Tuning an antibody Fv against a protochlorophyllide reductase subunit B-like domain

The target is a light-independent protochlorophyllide reductase subunit B-like C-terminal domain-containing protein from Bacillales.

Target sequence, possibly one domain of the protein: MKWQDESAQLLDELMKPLPVFVRPMAKKSIKSKVEQVAQQAGAEEVNKDHVVRGYIMAAPDKSRAVTALEANQIDLSPYADLLK

Starting Fv, numbered sequentially along each chain: VH: QVQLQQSDAELVKPGASVKISCKASGYTSTSAQMHWAKQKPEQGLEWIGYININSGSTKYNEKFKGKATLTADKSSSTAYMQLNSLTSEDSAVYFCKRLDGEHWGQGTTLTVSS VL: DIQMTQSPASLSVSVGETVTITCRASENIGYALAWYQQKQGKSPQLLVYAASFLADGVPSRFSGSGSGTQYSLKINSLQSEDFGSYYCQHLSENPSTFGGGTRLEIK

Here is the predicted structure of the unmutated complex.
Amino acid sequence: MKWQDESAQLLDELMKPLPVFVRPMAKKSIKSKVEQVAQQAGAEEVNKDHVVRGYIMAAPDKSRAVTALEANQIDLSPYADLLK
Amino acid sequence: QVQLQQSDAELVKPGASVKISCKASGYTSTSAQMHWAKQKPEQGLEWIGYININSGSTKYNEKFKGKATLTADKSSSTAYMQLNSLTSEDSAVYFCKRLDGEHWGQGTTLTVSS
Amino acid sequence: DIQMTQSPASLSVSVGETVTITCRASENIGYALAWYQQKQGKSPQLLVYAASFLADGVPSRFSGSGSGTQYSLKINSLQSEDFGSYYCQHLSENPSTFGGGTRLEIK
């Protein structure tokens, strides 16, 4: 599945707070969830919205997720239901 | 598709040595560390040490120095753990695992019996 | 060496209850914490990595949290397949020690 450049860059930035040795596993796992979100939305390529949604699904600790997303200047208002 | 396949169960006498293998497949490895853990029946897990399969570099839990020796064959992506001077306290299931914990071998049961 | 104190050692609960298991590290481990589930006679399976991220295929009723020296695994609405043993492990330095384990049994 194709990824917009900005979406691939966001995924890489979201890996940086993780311990280095788990980043390959985390990237693979989160990429899979992101592609599921994009497919369920009927999208032909992954955008940043799909990345944010897949990331939140993979990281149930909402406070850590919020911190990482805000550090990447993501407006969290569209994701309030996922962050409850 | 990462798999860690361990050698079969062993039944041995006190004082003997055994060598347990752990073969990695499906890796295009950027992490070459193979870790080992011990679990006695109905008990918890103890970390033994690791070997870097590519470099041969090792690190041991102090408790297992002299008991365990870790080696590797890079060409077959296989790690080995030799346990020396076996006693009944060494009877356990031994696991190999990746550093990140995503993949574990199936375990090798060692029974030391007189 | 970093010591991991896991509690409780055992817990008897019913399906549908919420369970919390804790691990305390003797020093800061910087989110380098994993949680494993082990069924009797099987290898441990990764549930949580980096303190709060779910491994692939792990149901969302599992969650990990914590920072510094204090970490928790929570199981909401316990299911019958969740019974077994649970272990934490720090991965901050060597030796990478395990918690003492928690046996989760059906009441």

Every structure and binding outcome here is a computed prediction, not a measurement.

1. What happens with VH E102Y and VL A50W? Result: The pair ranks worse than the starting design. Originally, VH E102 in CDR-H3 rests against target M25, and the backbone of VL A50 in CDR-L2 hydrogen-bonds to target R64. The model cannot place the variant reliably, so its contacts are unknown. Either large ring might crowd the interface.

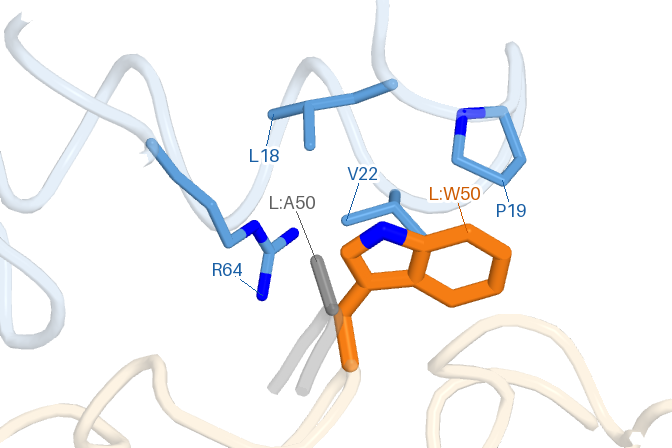
VL A50W near target L18, P19, V22 and R64, with the old side chain gray, the new one orange and target residues blue. Each close-up shows one of several predicted models, with close polar atoms joined by dashes; only those that persist from model to model count as bonds in the text.

2. How do VL A50G and VL F53L fare together? Result: Predicted binding is sharply reduced, and the binding position becomes uncertain. VL F53, in CDR-L2, sits among target L18, I30, Y55, A59 and R64. Leucine is also hydrophobic but may fill this largely nonpolar site less well, while glycine could loosen the backbone that bonds to target R64.

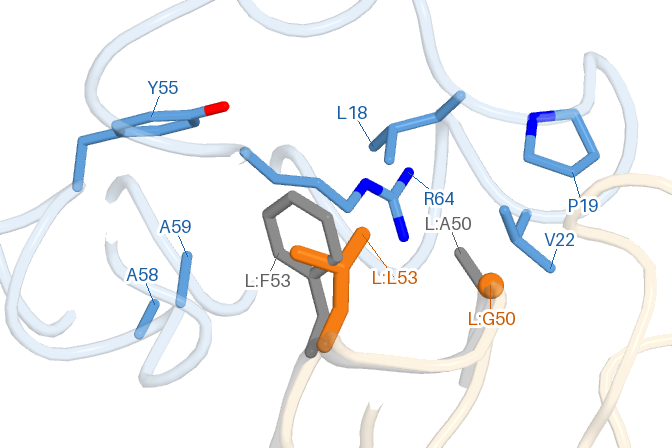
VL A50G and F53L, overlaid on the earlier pose, with target L18, Y55, A59 and R64.

3. What about VH E102P with VL N94D? Result: This variant is less likely to bind, by the model, which finds no dependable arrangement for it. Proline replaces the glutamate lying against target M25 and may constrain CDR-H3. VL N94, in CDR-L3, has no consistent target contact to lose, but the added charge could also matter.

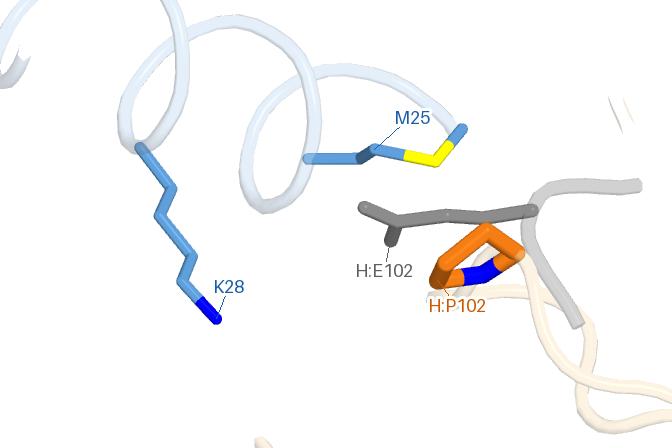
VH E102P beside target M25 and K28.

4. What do VL F53G and VL L91V do? Result: They bring a large predicted loss, with no trustworthy complex to inspect. Glycine removes the ring that meets target L18, I30 and their neighbors, and valine shortens the CDR-L3 side chain touching target F21. Lost hydrophobic contact is a plausible cause, though the two mutations cannot be separated.

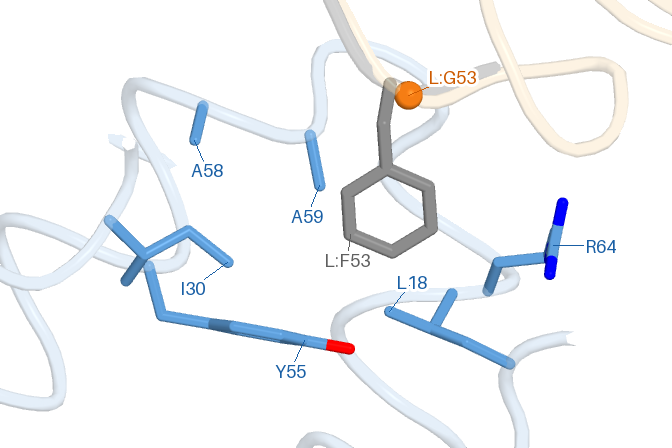
VL F53G, superimposed on the earlier pose, with target L18, I30, Y55 and A59.

5. Does VH D100E change anything on its own? Result: The modelled interaction gets weaker. VH D100, in CDR-H3, lies against the helical target residue M25. Glutamate keeps the charge and adds just one methylene, yet the variant cannot be positioned with confidence. That suggests side-chain length or shape matters here, and a negative charge alone is not enough.

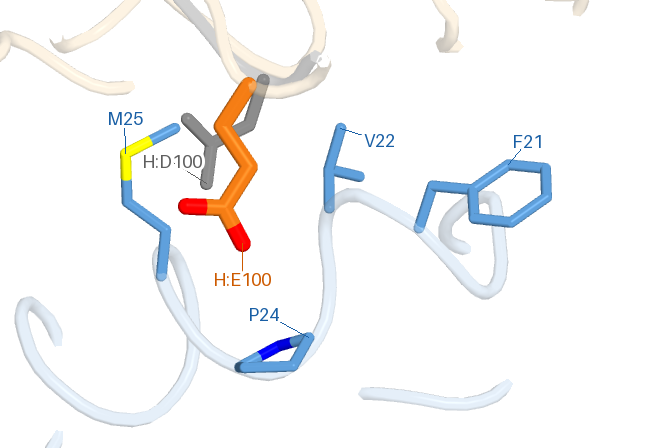
VH D100E near target F21, V22, P24 and M25.

6. Where do VH D100G and VH E102T leave the design? Result: It ranks far worse. Both original residues touch target M25, and both replacements are smaller and uncharged. They may leave the methionine poorly covered, or glycine may make CDR-H3 too flexible. The predicted complex is too uncertain to tell.

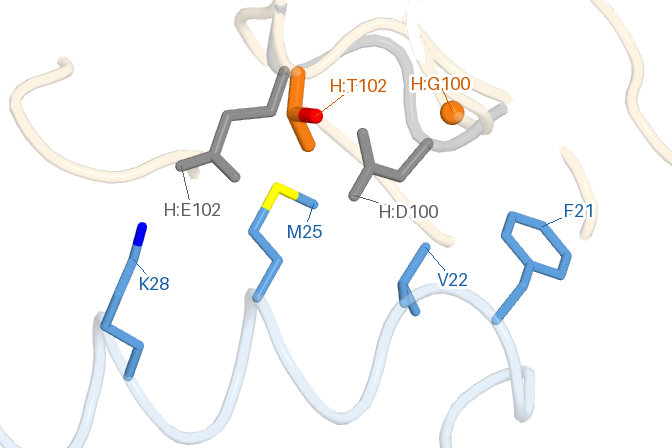
VH D100G and E102T, mapped onto the earlier pose, with target F21, M25 and K28.

7. And if VH D100G is paired with VH E102D? Result: Again the modelled interaction gets much weaker. Keeping an acid at VH 102 does not restore a well-defined fit against target M25. The shared glycine is a natural suspect, since step 5 also favors the original aspartate, but both pairs shorten VH 102 as well.

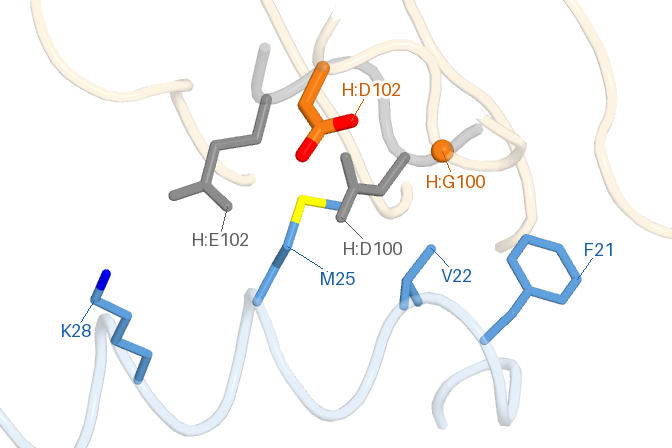
VH D100G and E102D with target F21, M25 and K28.

8. What is the effect of VL Y49V plus VL L54I? Result: Predicted binding is reduced, and no clear binding mode emerges. The framework residue VL Y49 lies across target V22, M25 and A26 on a helix, a span valine probably cannot cover. VL L54, in CDR-L2, touches target P60 and forms a backbone hydrogen bond with target A58, which isoleucine's branching might disturb.

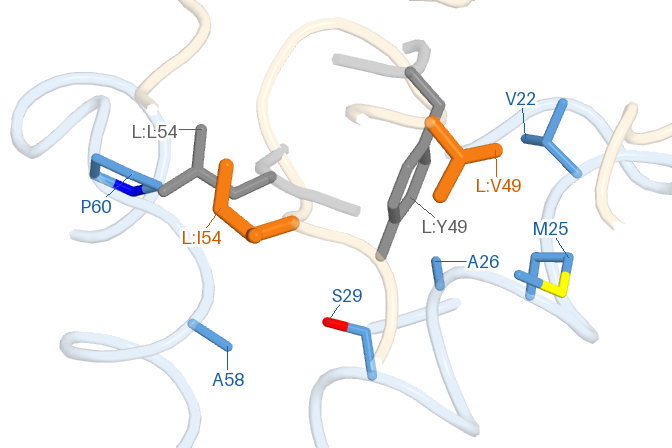
VL Y49V and L54I with target V22, M25, A26, A58 and P60.

9. How does the model treat VL Y49D with VL D56N? Result: It rates the variant much less likely to bind and cannot settle where it sits. Aspartate swaps the ring covering target V22, M25 and A26 for a short, charged group, probably a poor match for nonpolar neighbors. VL D56, in CDR-L2, touches and hydrogen-bonds to target S29, a role asparagine could in principle keep.

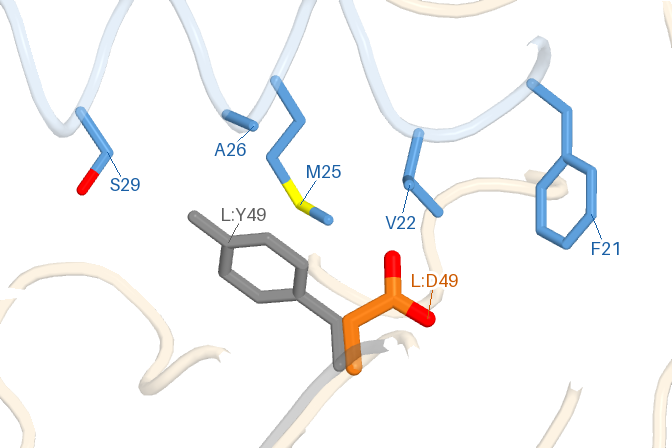
VL Y49D, overlaid on the earlier pose, with target V22, M25, A26 and S29.

10. What comes of VL L91Q and VL S92T in CDR-L3? Result: The pair ranks better and replaces the starting design as the running best. Where leucine rested on target F21, glutamine only grazes target F21 and V22. Neither residue at VL 92 contacts the target consistently. Elsewhere, VH T30 now meets target P24, and VL A32 meets target P19. A small shift in how the Fv sits may explain the gain, which belongs to the pair.

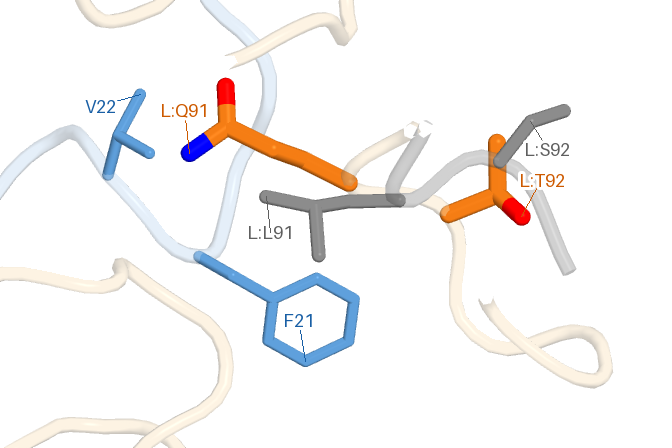
VL L91Q and S92T near target F21 and V22.

11. On that background, what does VL F53W do? Result: Predicted binding is essentially unchanged, so the running best keeps phenylalanine. Tryptophan retains target L18, I30, Y55 and A59, adds A26 and P60, and gives up R64. Meanwhile VL A32 leaves target P19, and VL D56 loses both its contact and its hydrogen bond with target S29. The larger ring seems to fit, with gains and losses roughly cancelling.

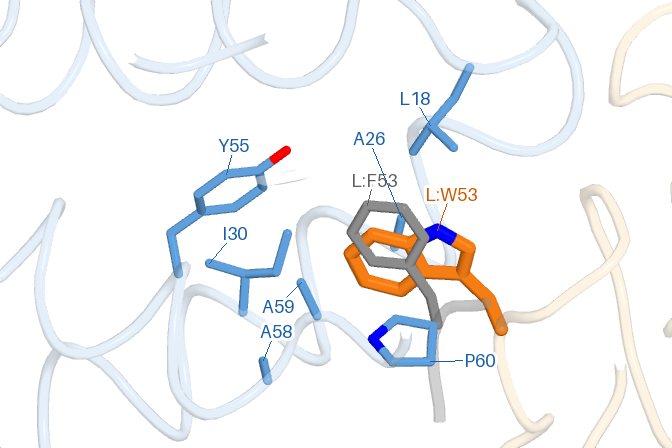
VL F53W among target L18, A26, I30, Y55, A59 and P60.

12. What if VL F53L is combined with VL L54F? Result: The design ranks far worse than the running best, and its placement is unreliable. The aromatic ring moves from the site around target L18 and I30 to the position touching target P60. As in steps 2 and 4, a smaller VL 53 accompanies a large predicted loss, though always with a second mutation.

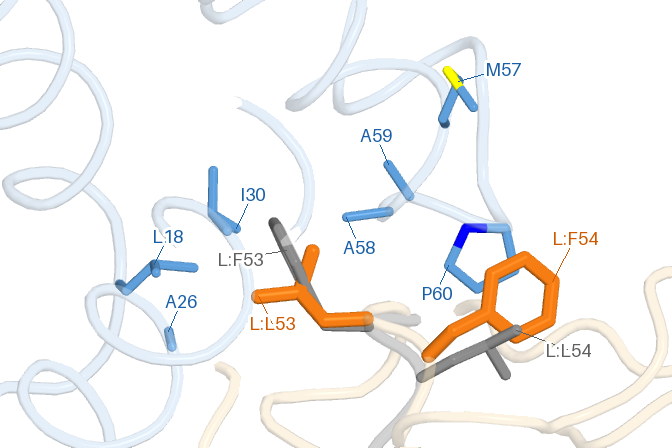
VL F53L and L54F with target L18, I30, A59 and P60.

13. How does VL Y49R perform alone? Result: It causes a large predicted loss and leaves no credible model of the complex. Arginine is long, but flexible and charged where tyrosine offers a flat ring to target V22, M25 and A26. Together with the valine and aspartate variants, this suggests the patch favors a broad, uncharged surface.

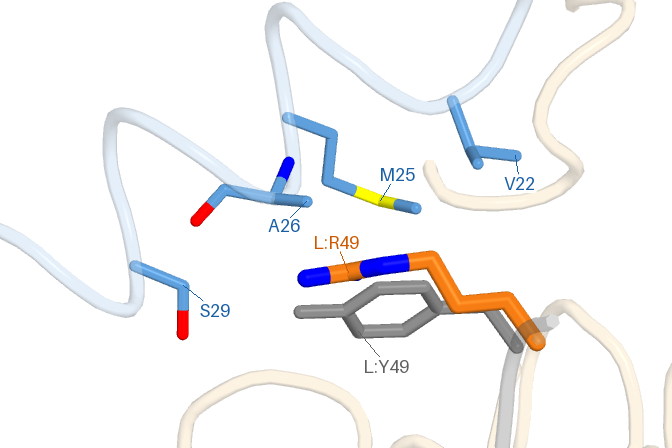
VL Y49R, superimposed on the earlier pose, with target V22, M25 and A26.

14. What follows from VL P95T? Result: Predicted binding is greatly improved, and this becomes the running best. Neither proline nor threonine at this CDR-L3 position keeps contact with the target, and the VH T30 and VL A32 contacts from step 10 disappear. The contacts do not explain the gain. Removing proline's backbone constraint may let the loop settle differently.

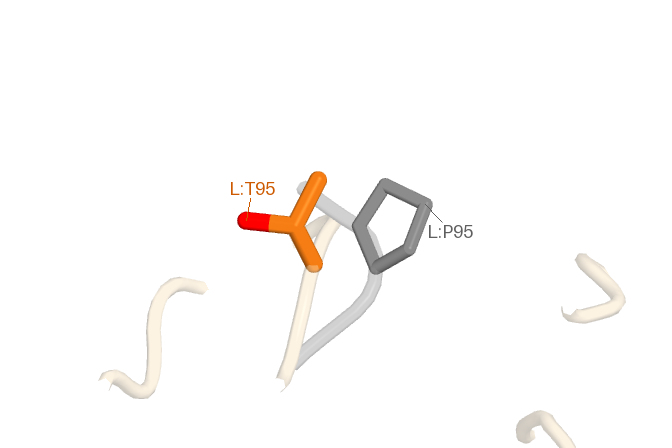
VL P95T, with no target residue close enough to draw.

15. With threonine in place, what do VL A32Y and VL F53W do? Result: The modelled interaction gets stronger, and both mutations are kept. In CDR-L1, tyrosine reaches target P19 and F21, where alanine had no lasting contact. Tryptophan keeps target L18, I30 and A59, trading Y55 and R64 for A26 and P60. VL Y49 gains a hydrogen bond to the target A26 backbone, and VL S52 meets target P60. Hydrogen bonds from VL A50 and S52 to target R64 vanish, as does that from VL L54 to target A58. Tryptophan's neutral showing in step 11 hints that tyrosine drives the gain, but the background differs and VL A32Y is never tested alone.

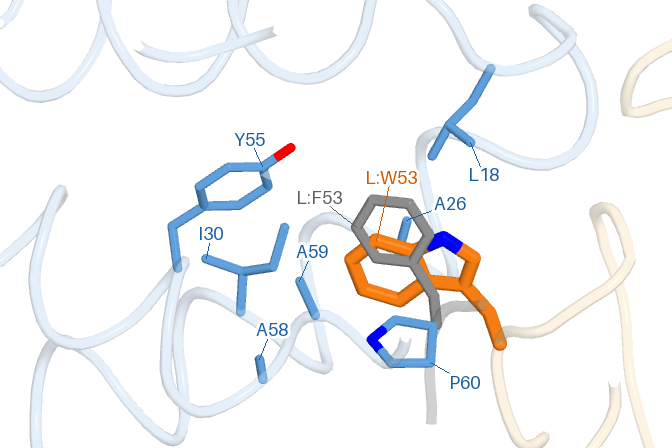
VL F53W with target L18, A26, I30, A59 and P60.

The best design overall carries VL A32Y, F53W, L91Q, S92T and P95T, with VH unchanged. It ranks far better than the start and has a confidently predicted interface.

Final sequence: VH: QVQLQQSDAELVKPGASVKISCKASGYTSTSAQMHWAKQKPEQGLEWIGYININSGSTKYNEKFKGKATLTADKSSSTAYMQLNSLTSEDSAVYFCKRLDGEHWGQGTTLTVSS VL: DIQMTQSPASLSVSVGETVTITCRASENIGYYLAWYQQKQGKSPQLLVYAASWLADGVPSRFSGSGSGTQYSLKINSLQSEDFGSYYCQHQTENTSTFGGGTRLEIK

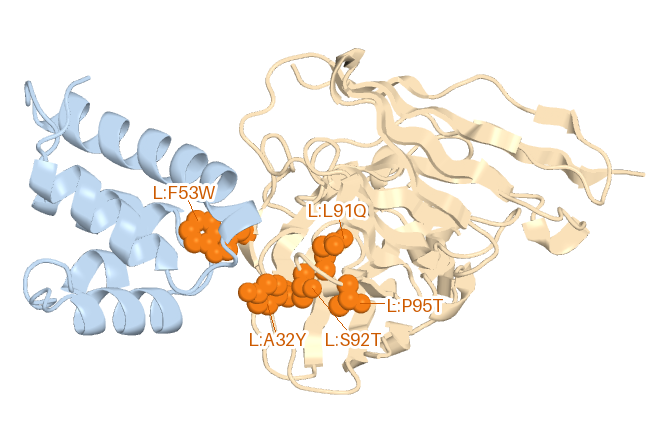
The final complex, with the target pale blue, the binder pale orange and the side chains that differ from the start as orange spheres.

So what does this target want? The predictions favor aromatic side chains over its nonpolar patches: tyrosine at VL 49 across target V22, M25 and A26, and phenylalanine or tryptophan at VL 53 against target L18, I30 and A59. The best design also sets VL Y31 and Y32 against the target loop at P19. Target F21 is surrounded by VH L99 and VL Y32, Q91 and E93, so its partners need not all be hydrophobic.

Around target M25, the predictions favor keeping VH D100 and E102, which sit there along with VL L46. In CDR-L3 they favor VL Q91 with T92, and especially threonine over proline at VL 95, although that position lies off the contact surface. The starting hydrogen bonds to target S29, A58 and R64 appear dispensable; in the best design, target R64 bonds to the VL G66 backbone instead.

By the model, the things to avoid are small or charged residues at VL 49, anything smaller than phenylalanine at VL 53, and glutamate or glycine at VH 100. Only VL Y49R and VH D100E are shown to be unfavorable on their own, so the other warnings rest on paired mutations.